A tyrosine on one helix of the target, a YARHG domain-containing protein from Cyanophyceae, sits at the center of this site, with several side chains of the starting nanobody gathered around it. The structures and the changes in binding described here all come from computation, not measurement.

Target: MGYGWLSQRRITEAELDGRNALSLDLLRNAVFARHGRRFVNSTLQDYFNSQPWYTPRYNPEQFPARLLTPIERHNVDTILRYQERTGQRYF

Starting nanobody: DVQLQASGGGSVQAGGSLRLSCVASQNIVKKWVMGWYRQVPGSQRERVALIFGSYTEYAGSVEGRFTISRDNAKNSIYLQMNNLKPEDSAVYYCRAGKGKAYWGQGTQVTVSS

Computed backbone of the complex, before any changes:
């Protein structure tokens, strides 16, 4: 349920195949949302506000990058590399 | 500002179907986070379904039975409810969101056994 698996195991780019730009952006931003990051884009913010697990804590400019674990950093980077290669950005 | 009008509720026997509609006063359903929530008296409002772009989410209790959809030309979202159960009885609310939530008036769904 939710996005907890992004904190539990490393993903591969192959696992991202078939996802559209919106899904990829939501996956990547969910890693930050799980640590309470707020978002500048108001629609993205509302999406996470609708998630029962989301507790906003940090404005985007004040988010401590050290909160991301090595697994989480890997997964964010993997999704970003995939998005850069495929040009799939929704936001 | 944003006004949402939900309709399509009613009474139905268990196993039956209903389709809820929600029309927005502004051109928002394509880009905003849209959803259906429900509430029984004495309980908190629970999310049933969400649609955001091409992405959908469902509460586990309704997955496989309910389908949220969108018609951008009619500025509307829908909830197709199949195989209804008595525990689906509630007031259903449409919600639109972009940083702030906007709620429609509820429409009553009653499922008799």
């Amino acid at each position: 349920m939710g996005y907890g698996w992004l904190s539990q195991r490393r993903i591969t780019e192959a696992e991202l195949d078939g996802r559209n730009a919106l899904s990829l952006d939501l996956l990547r931003n969910a890693v930050f949302a799980r640590h309470g990051r707020r978002f500048v884009n108001s629609t993205l913010q509302d999406y996470f506000n609708s998630q029962p697990w989301y507790t906003p804590r940090y404005n985007p400019e004040q988010f401590p990058a050290r909160l991301l674990t090595p697994i989480e950093r890997h997964n964010v980077d993997t999704i970003l590399r995939y998005q850069e290669r495929t040009g799939q950005r929704y936001f | 500002d944003v006004q949402l009008q939900a309709s399509g509720g009613g009474s139905v026997q268990a196993g039956g179907s209903l389709r809820l509609s929600c029309v927005a006063s502004q051109n928002i359903v394509k880009k905003w986070v849209m959803g259906w929530y429900r509430q029984v008296p004495g309980s908190q409002r629970e999310r049933v379904a969400l649609i955001f772009g091409s992405y959908t989410e469902y509460a586990g209790s309704v997955e496989g039975r309910f389908t949220i959809s969108r018609d951008n030309a009619k500025n509307s979202i829908y909830l197709q409810m199949n195989n209804l159960k008595p525990e689906d009885s509630a007031v259903y609310y449409c919600r639109a969101g972009k940083g702030k939530a906007y709620w429609g008036q509820g429409t009553q769904v009653t499922v008799s056994s």

Numbering is sequential along each chain, not by an antibody scheme. That central target residue is Tyr47, contacted by the binder's Val33, Leu50, Phe52, Tyr55 and Glu57. To one side, the target offers Asn20, Leu22 and Leu26 to CDR2, while its Ser42, Thr43 and Asp46 face CDR3. All mutations are in the binder, and each variant is compared with the baseline, the best design so far.

## Variant 1

S54N and Y55F, both in CDR2, are predicted to strengthen binding. Ser54 hydrogen bonds to the target's Asn20; asparagine keeps that link, adds a backbone hydrogen bond and packs against the same residue. Phe55 retains the tyrosine's contacts with target Leu26 and Tyr47 and extends to Leu22 and Ser23. A ring without a hydroxyl plausibly suits this leucine-rich patch, though either mutation could be responsible. The pair becomes the baseline.

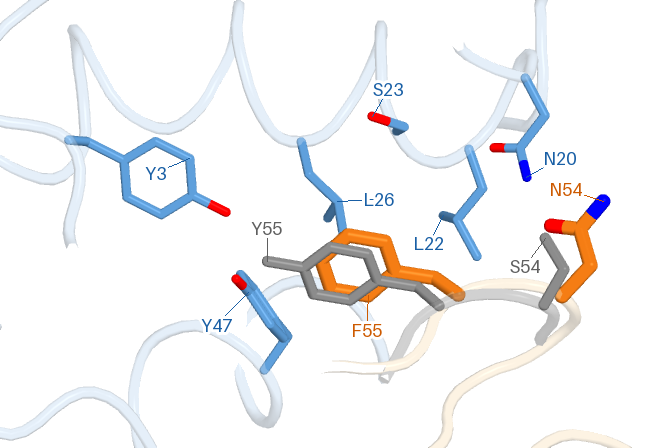
Y55F and S54N near target Asn20, Leu22, Leu26 and Tyr47, with old side chains in gray, new ones in orange and target residues in blue. These views use one predicted model apiece and draw its polar contacts as dashes; a bond that most other predictions lack is treated as absent in the text.

## Variant 2

F52W leaves predicted binding about the same. The larger CDR2 ring keeps most of phenylalanine's partners on the target, including Leu22, Thr43 and Tyr47, and trades Tyr90 for Leu44. The extra bulk seems to fit without adding much, so Phe52 stays.

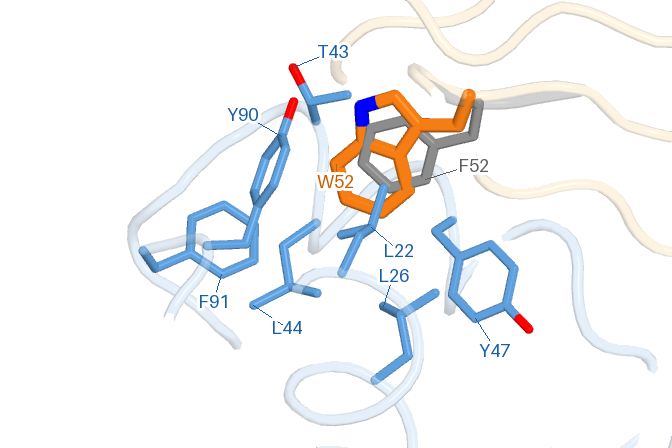
F52W among target Leu22, Thr43, Leu44, Tyr47 and Tyr90.

## Variant 3

With V33I in CDR1, predicted binding is much weaker. Isoleucine keeps valine's contacts with target Asp46 and Tyr47 and also reaches Thr43, but the binder's Phe52 loses Tyr47. One extra carbon may be enough to crowd the packing around that ring.

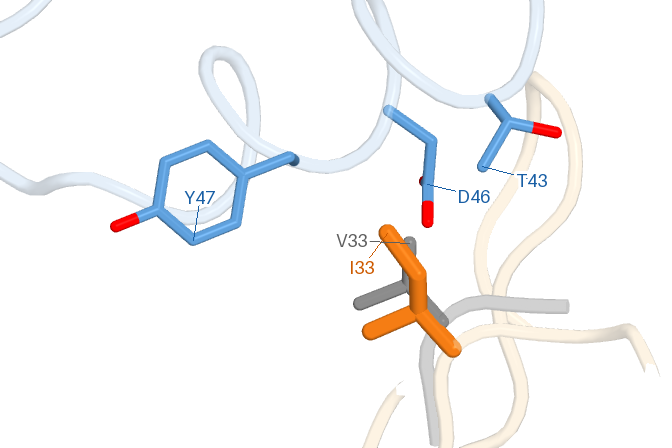
V33I beside target Thr43, Asp46 and Tyr47.

## Variant 4

R95K in CDR3 is expected to hurt. Arginine forms a salt bridge with target Asp46, whereas lysine only grazes Ser50. The charge is preserved, but the shorter side chain apparently supplies neither the bridge nor a substantial contact in its place.

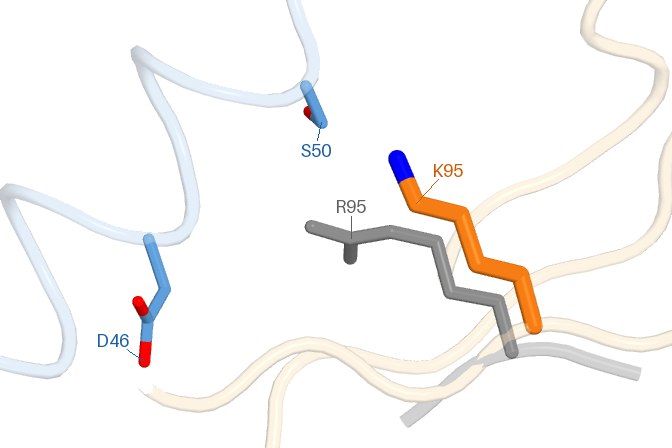
R95K with target Asp46 and Ser50.

## Variant 5

L50K in CDR2 is predicted to bind worse. Leucine's packing against target Tyr47 gives way to a hydrogen bond, and the pose shifts. That bond probably does not repay the cost of putting a charge where a hydrophobic side chain covered the ring.

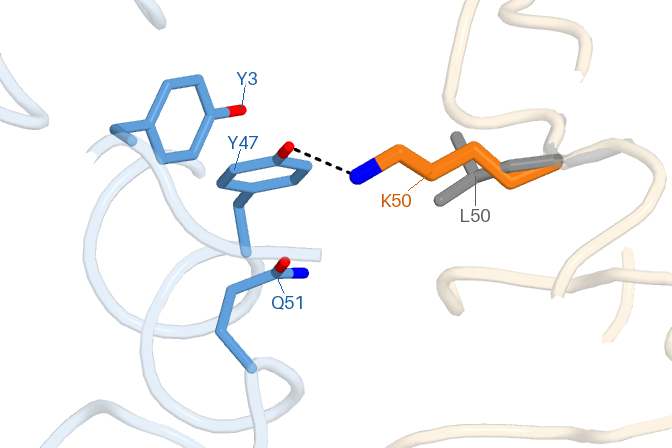
L50K near target Tyr3, Tyr47 and Gln51, with the old binder laid onto the new pose.

## Variant 6

G53R in CDR2 is expected to help. Glycine only brushes target Leu22 and Tyr90, while arginine hydrogen bonds to Thr43, so a long polar side chain seems to use an opportunity that glycine cannot. Elsewhere, the binder's framework Arg47 picks up target Met1, and Val33 moves from target Asp46 to Ser50. Arg53 joins the baseline.

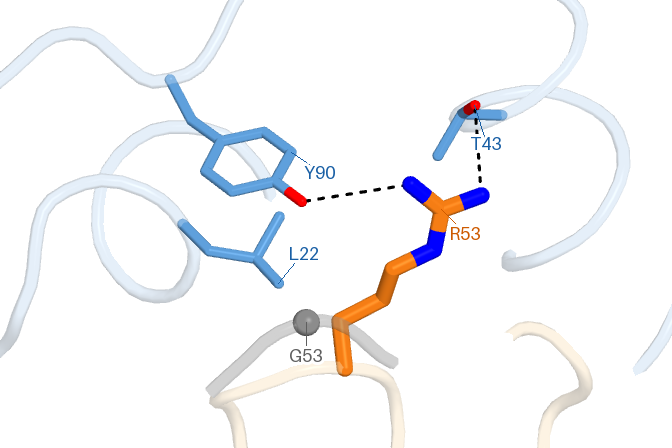
G53R with target Leu22, Thr43 and Tyr90.

## Variant 7

Combining V33I, N54D and A59S weakens predicted binding. Ile33 contacts target Asp46 instead of Ser50, Asp54 still bonds to Asn20 but leaves Leu22, and Ser59 is as distant from Met1 as alanine was. Given variant 3, isoleucine is a suspect, but the three effects cannot be separated here.

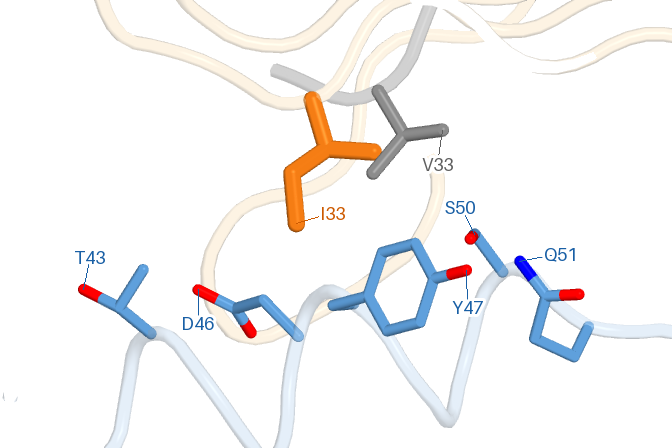
V33I near target Asp46, Tyr47 and Ser50.

## Variant 8

N54R is predicted to bind far worse. The backbone hydrogen bond to target Asn20 survives, but both this position and the binder's Phe52 lose their packing on Leu22. Arginine may be too long for this spot, and it places a second positive charge beside the binder's Arg53.

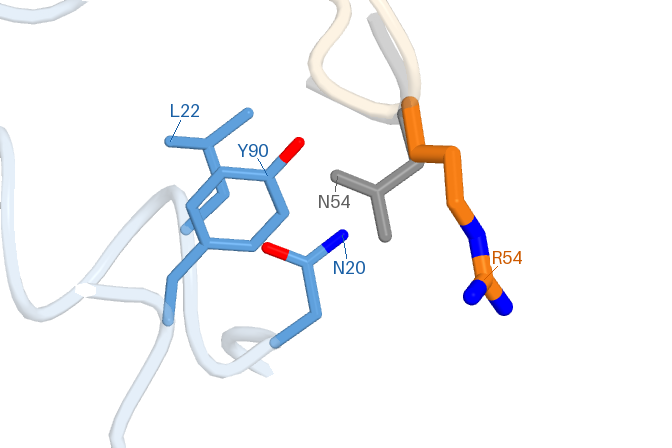
N54R beside target Asn20, Leu22 and Tyr90.

## Variant 9

Predicted binding also drops sharply with N54L. Again the backbone bond to target Asn20 remains and the Leu22 contact goes. Leucine is uncharged and close to asparagine in size, so length and charge cannot be the whole story. The position seems to favor a side chain that is both short and polar.

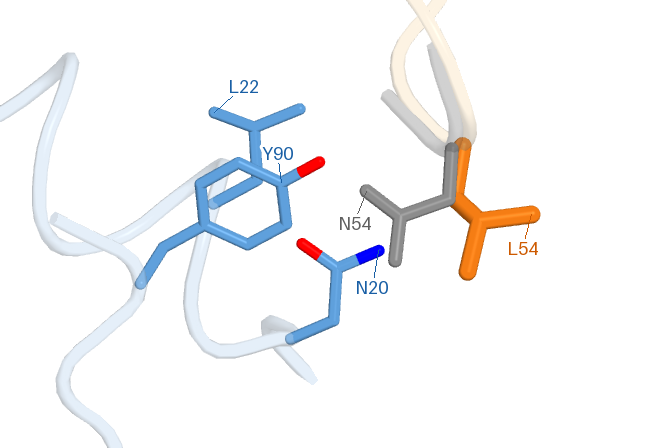
N54L beside target Asn20, Leu22 and Tyr90.

## Variant 10

N54S with A59Q is expected to hurt. Serine holds target Asn20 through the backbone but gives up Leu22, as does the binder's Phe52. Gln59, like alanine, hardly reaches target Met1. The lost packing is a plausible cause, although serine is not tested alone.

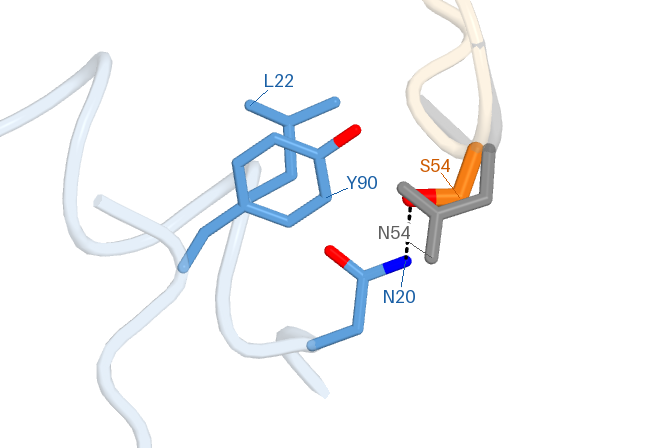
N54S beside target Asn20, Leu22 and Tyr90.

## Variant 11

L50I, F52L and R53K together give weaker predicted binding. Ile50 and Leu52 keep the same target partners as the residues they replace, while Lys53 abandons Thr43 to bond with and pack against Tyr90. These conservative swaps preserve much of the interface, and the contacts do not single out a cause.

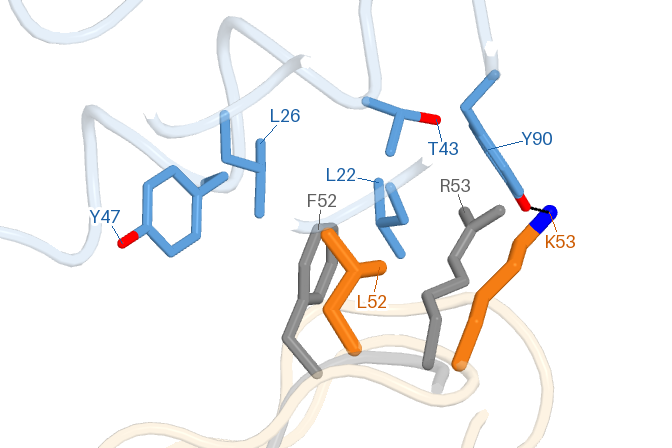
F52L and R53K among target Leu22, Thr43, Tyr47 and Tyr90.

## Variant 12

The F55L and A59P pair is predicted to bind worse. Phe55 spans target Leu22, Ser23, Leu26 and Tyr47, but leucine retains only Tyr47. Uncovering the leucine patch is a likely cost. Pro59 makes no lasting target contact, though it could also alter the backbone.

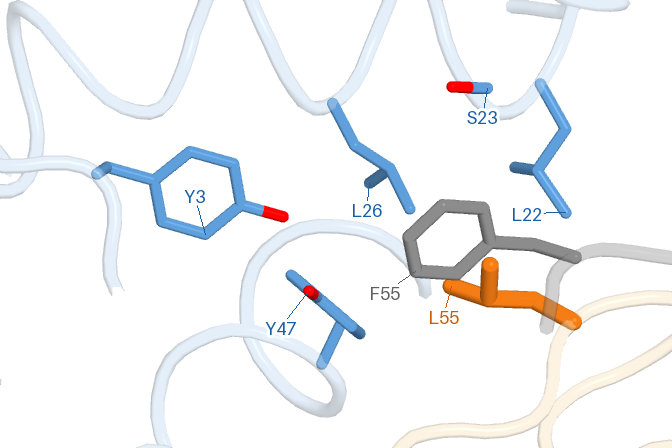
F55L facing target Leu22, Ser23, Leu26 and Tyr47.

## Variant 13

With R53K, F55Y and the CDR3 mutation G97A, predicted binding is weaker. Lys53 rests against target Thr43 without arginine's hydrogen bond, Tyr55 keeps phenylalanine's partners, and Ala97 gains a contact with Ser50. Both lysine variants at position 53 lose the Thr43 bond, which is suggestive, but neither isolates it.

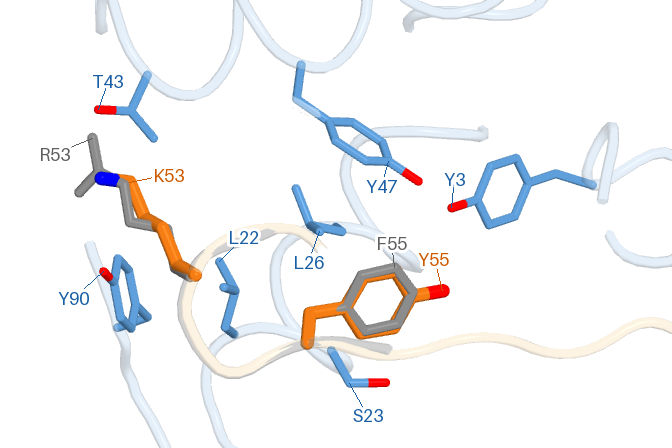
F55Y and R53K with target Leu22, Leu26, Thr43 and Tyr47.

## Variant 14

F55Q, Y58E and G99W are expected to hurt badly. No reliable pose emerges, so the new contacts cannot be read. In the baseline, Tyr58 and Gly99 are peripheral, while Phe55 covers the target's leucine patch. A polar glutamine there could be costly, but so could the added charge or the bulky tryptophan.

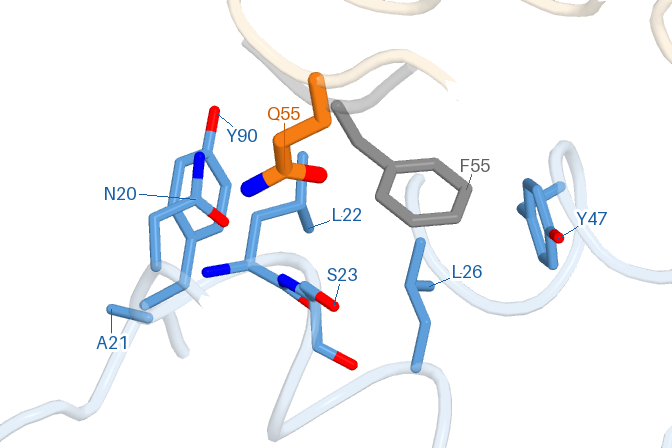
F55Q near target Leu22, Ser23, Leu26 and Tyr47, with the variant laid onto the earlier design's pose.

## Variant 15

V33I alone, now on the Arg53 baseline, is predicted to bind worse. It keeps target Tyr47 and exchanges Ser50 for Asp46, while the binder's Arg47 and Arg95 lose backbone bonds to target Met1 and Ser50, respectively. The penalty is milder than in variant 3, but again suggests little spare room here.

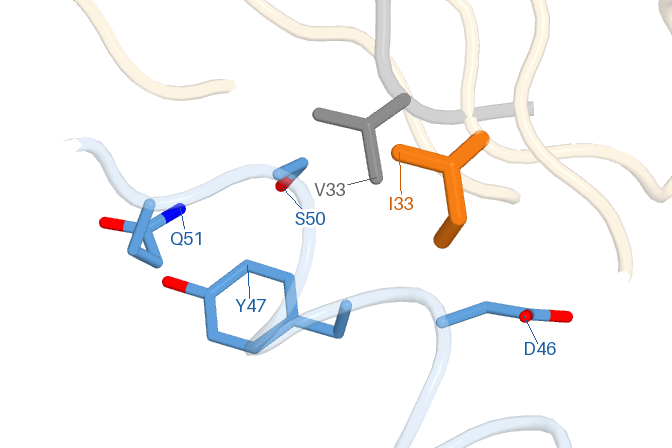
V33I near target Asp46, Tyr47, Ser50 and Gln51.

## Variant 16

L50R with F52I makes predicted binding far weaker. Both original side chains lie against target Tyr47, and the variant has no dependable pose. A charge at position 50 echoes variant 5, although isoleucine's branched shape at 52 may contribute too.

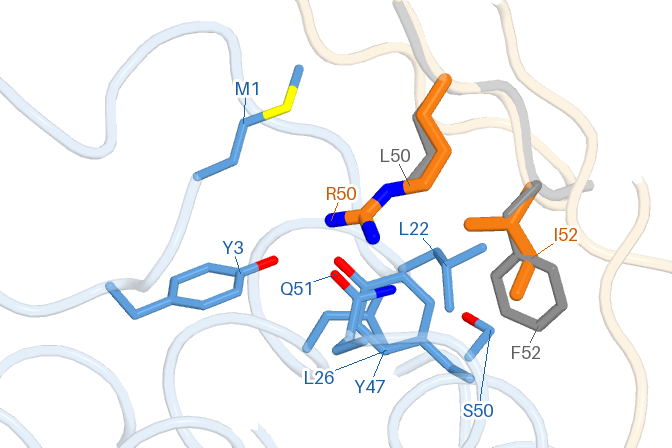
L50R and F52I around target Leu22, Leu26 and Tyr47, with the variant laid onto the earlier design's pose.

## Variant 17

F55I makes little difference to predicted binding. Isoleucine loses target Tyr47 but keeps Leu22, Ser23 and Leu26, the reverse of leucine in variant 12. This suggests that covering the leucine patch matters more than having an aromatic ring. The baseline keeps Phe55.

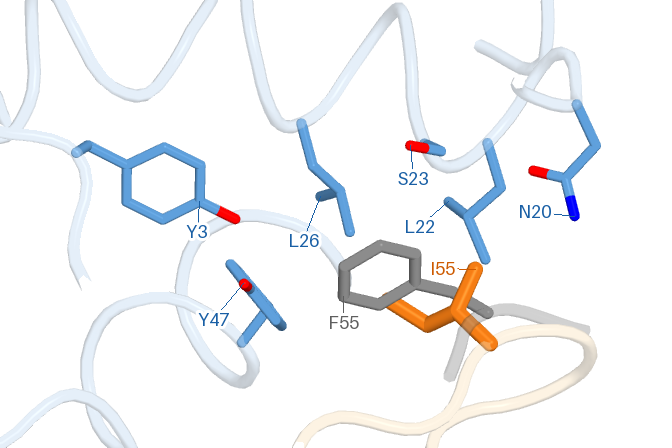
F55I facing target Leu22, Ser23, Leu26 and Tyr47.

## Variant 18

F52L, N54D and R95W together are predicted to bind better. Leu52 keeps target Thr43 and Tyr47, Asp54 keeps the backbone bond to Asn20, and both let go of Leu22. In this baseline, Arg95 bonds to the backbone of target Ser50 and no longer bridges to Asp46; tryptophan packs against Ser50 instead. The binder's Arg53 also gains packing on target Tyr90.

F52L and N54D each appeared in variants with weaker predicted binding, which makes the broad tryptophan ring a tempting explanation, but nothing isolates it. All three are carried forward.

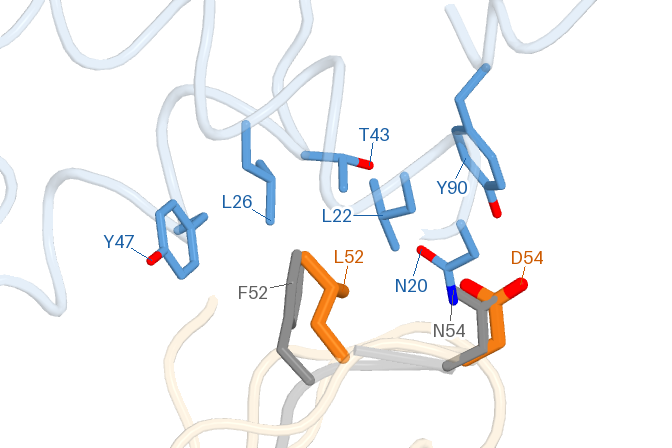
F52L and N54D with target Asn20, Leu22, Thr43, Tyr47 and Tyr90.

## The resulting design

Variant 18 is the best overall, with a confidently modelled interface and much stronger predicted binding than the starting nanobody. Relative to the start, it carries F52L, G53R, S54D, Y55F and R95W.

Final nanobody: DVQLQASGGGSVQAGGSLRLSCVASQNIVKKWVMGWYRQVPGSQRERVALILRDFTEYAGSVEGRFTISRDNAKNSIYLQMNNLKPEDSAVYYCWAGKGKAYWGQGTQVTVSS

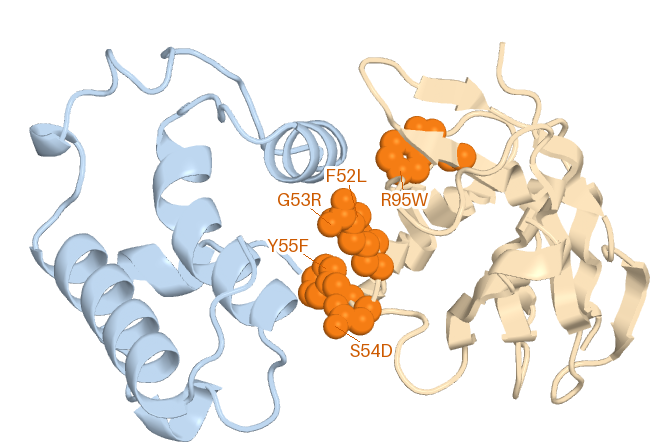
The whole final complex, with the target in pale blue, the binder in pale orange and side chains that differ from the start as orange spheres.

## What this target wants

The predictions favor compact hydrophobic packing around target Tyr47, supplied by the binder's Val33, Leu50 and Leu52, with Glu57 hydrogen bonding to target Tyr47 and Gln51. Position 52 also accommodates phenylalanine or tryptophan. Position 55 needs to cover the target's Leu22 and Leu26, which phenylalanine and isoleucine both do.

Around that core, the models favor arginine at binder position 53, reaching target Thr43 and Tyr90, and a short polar asparagine or aspartate at 54, beside target Asn20. In the final combination, the binder's Trp95 and Arg47 hold target Ser50, while its Lys98 supplies a salt bridge to target Asp46.

The predictions argue against enlarging Val33 to isoleucine, putting a positive charge at 50, placing arginine or leucine at 54, or using lysine at 95.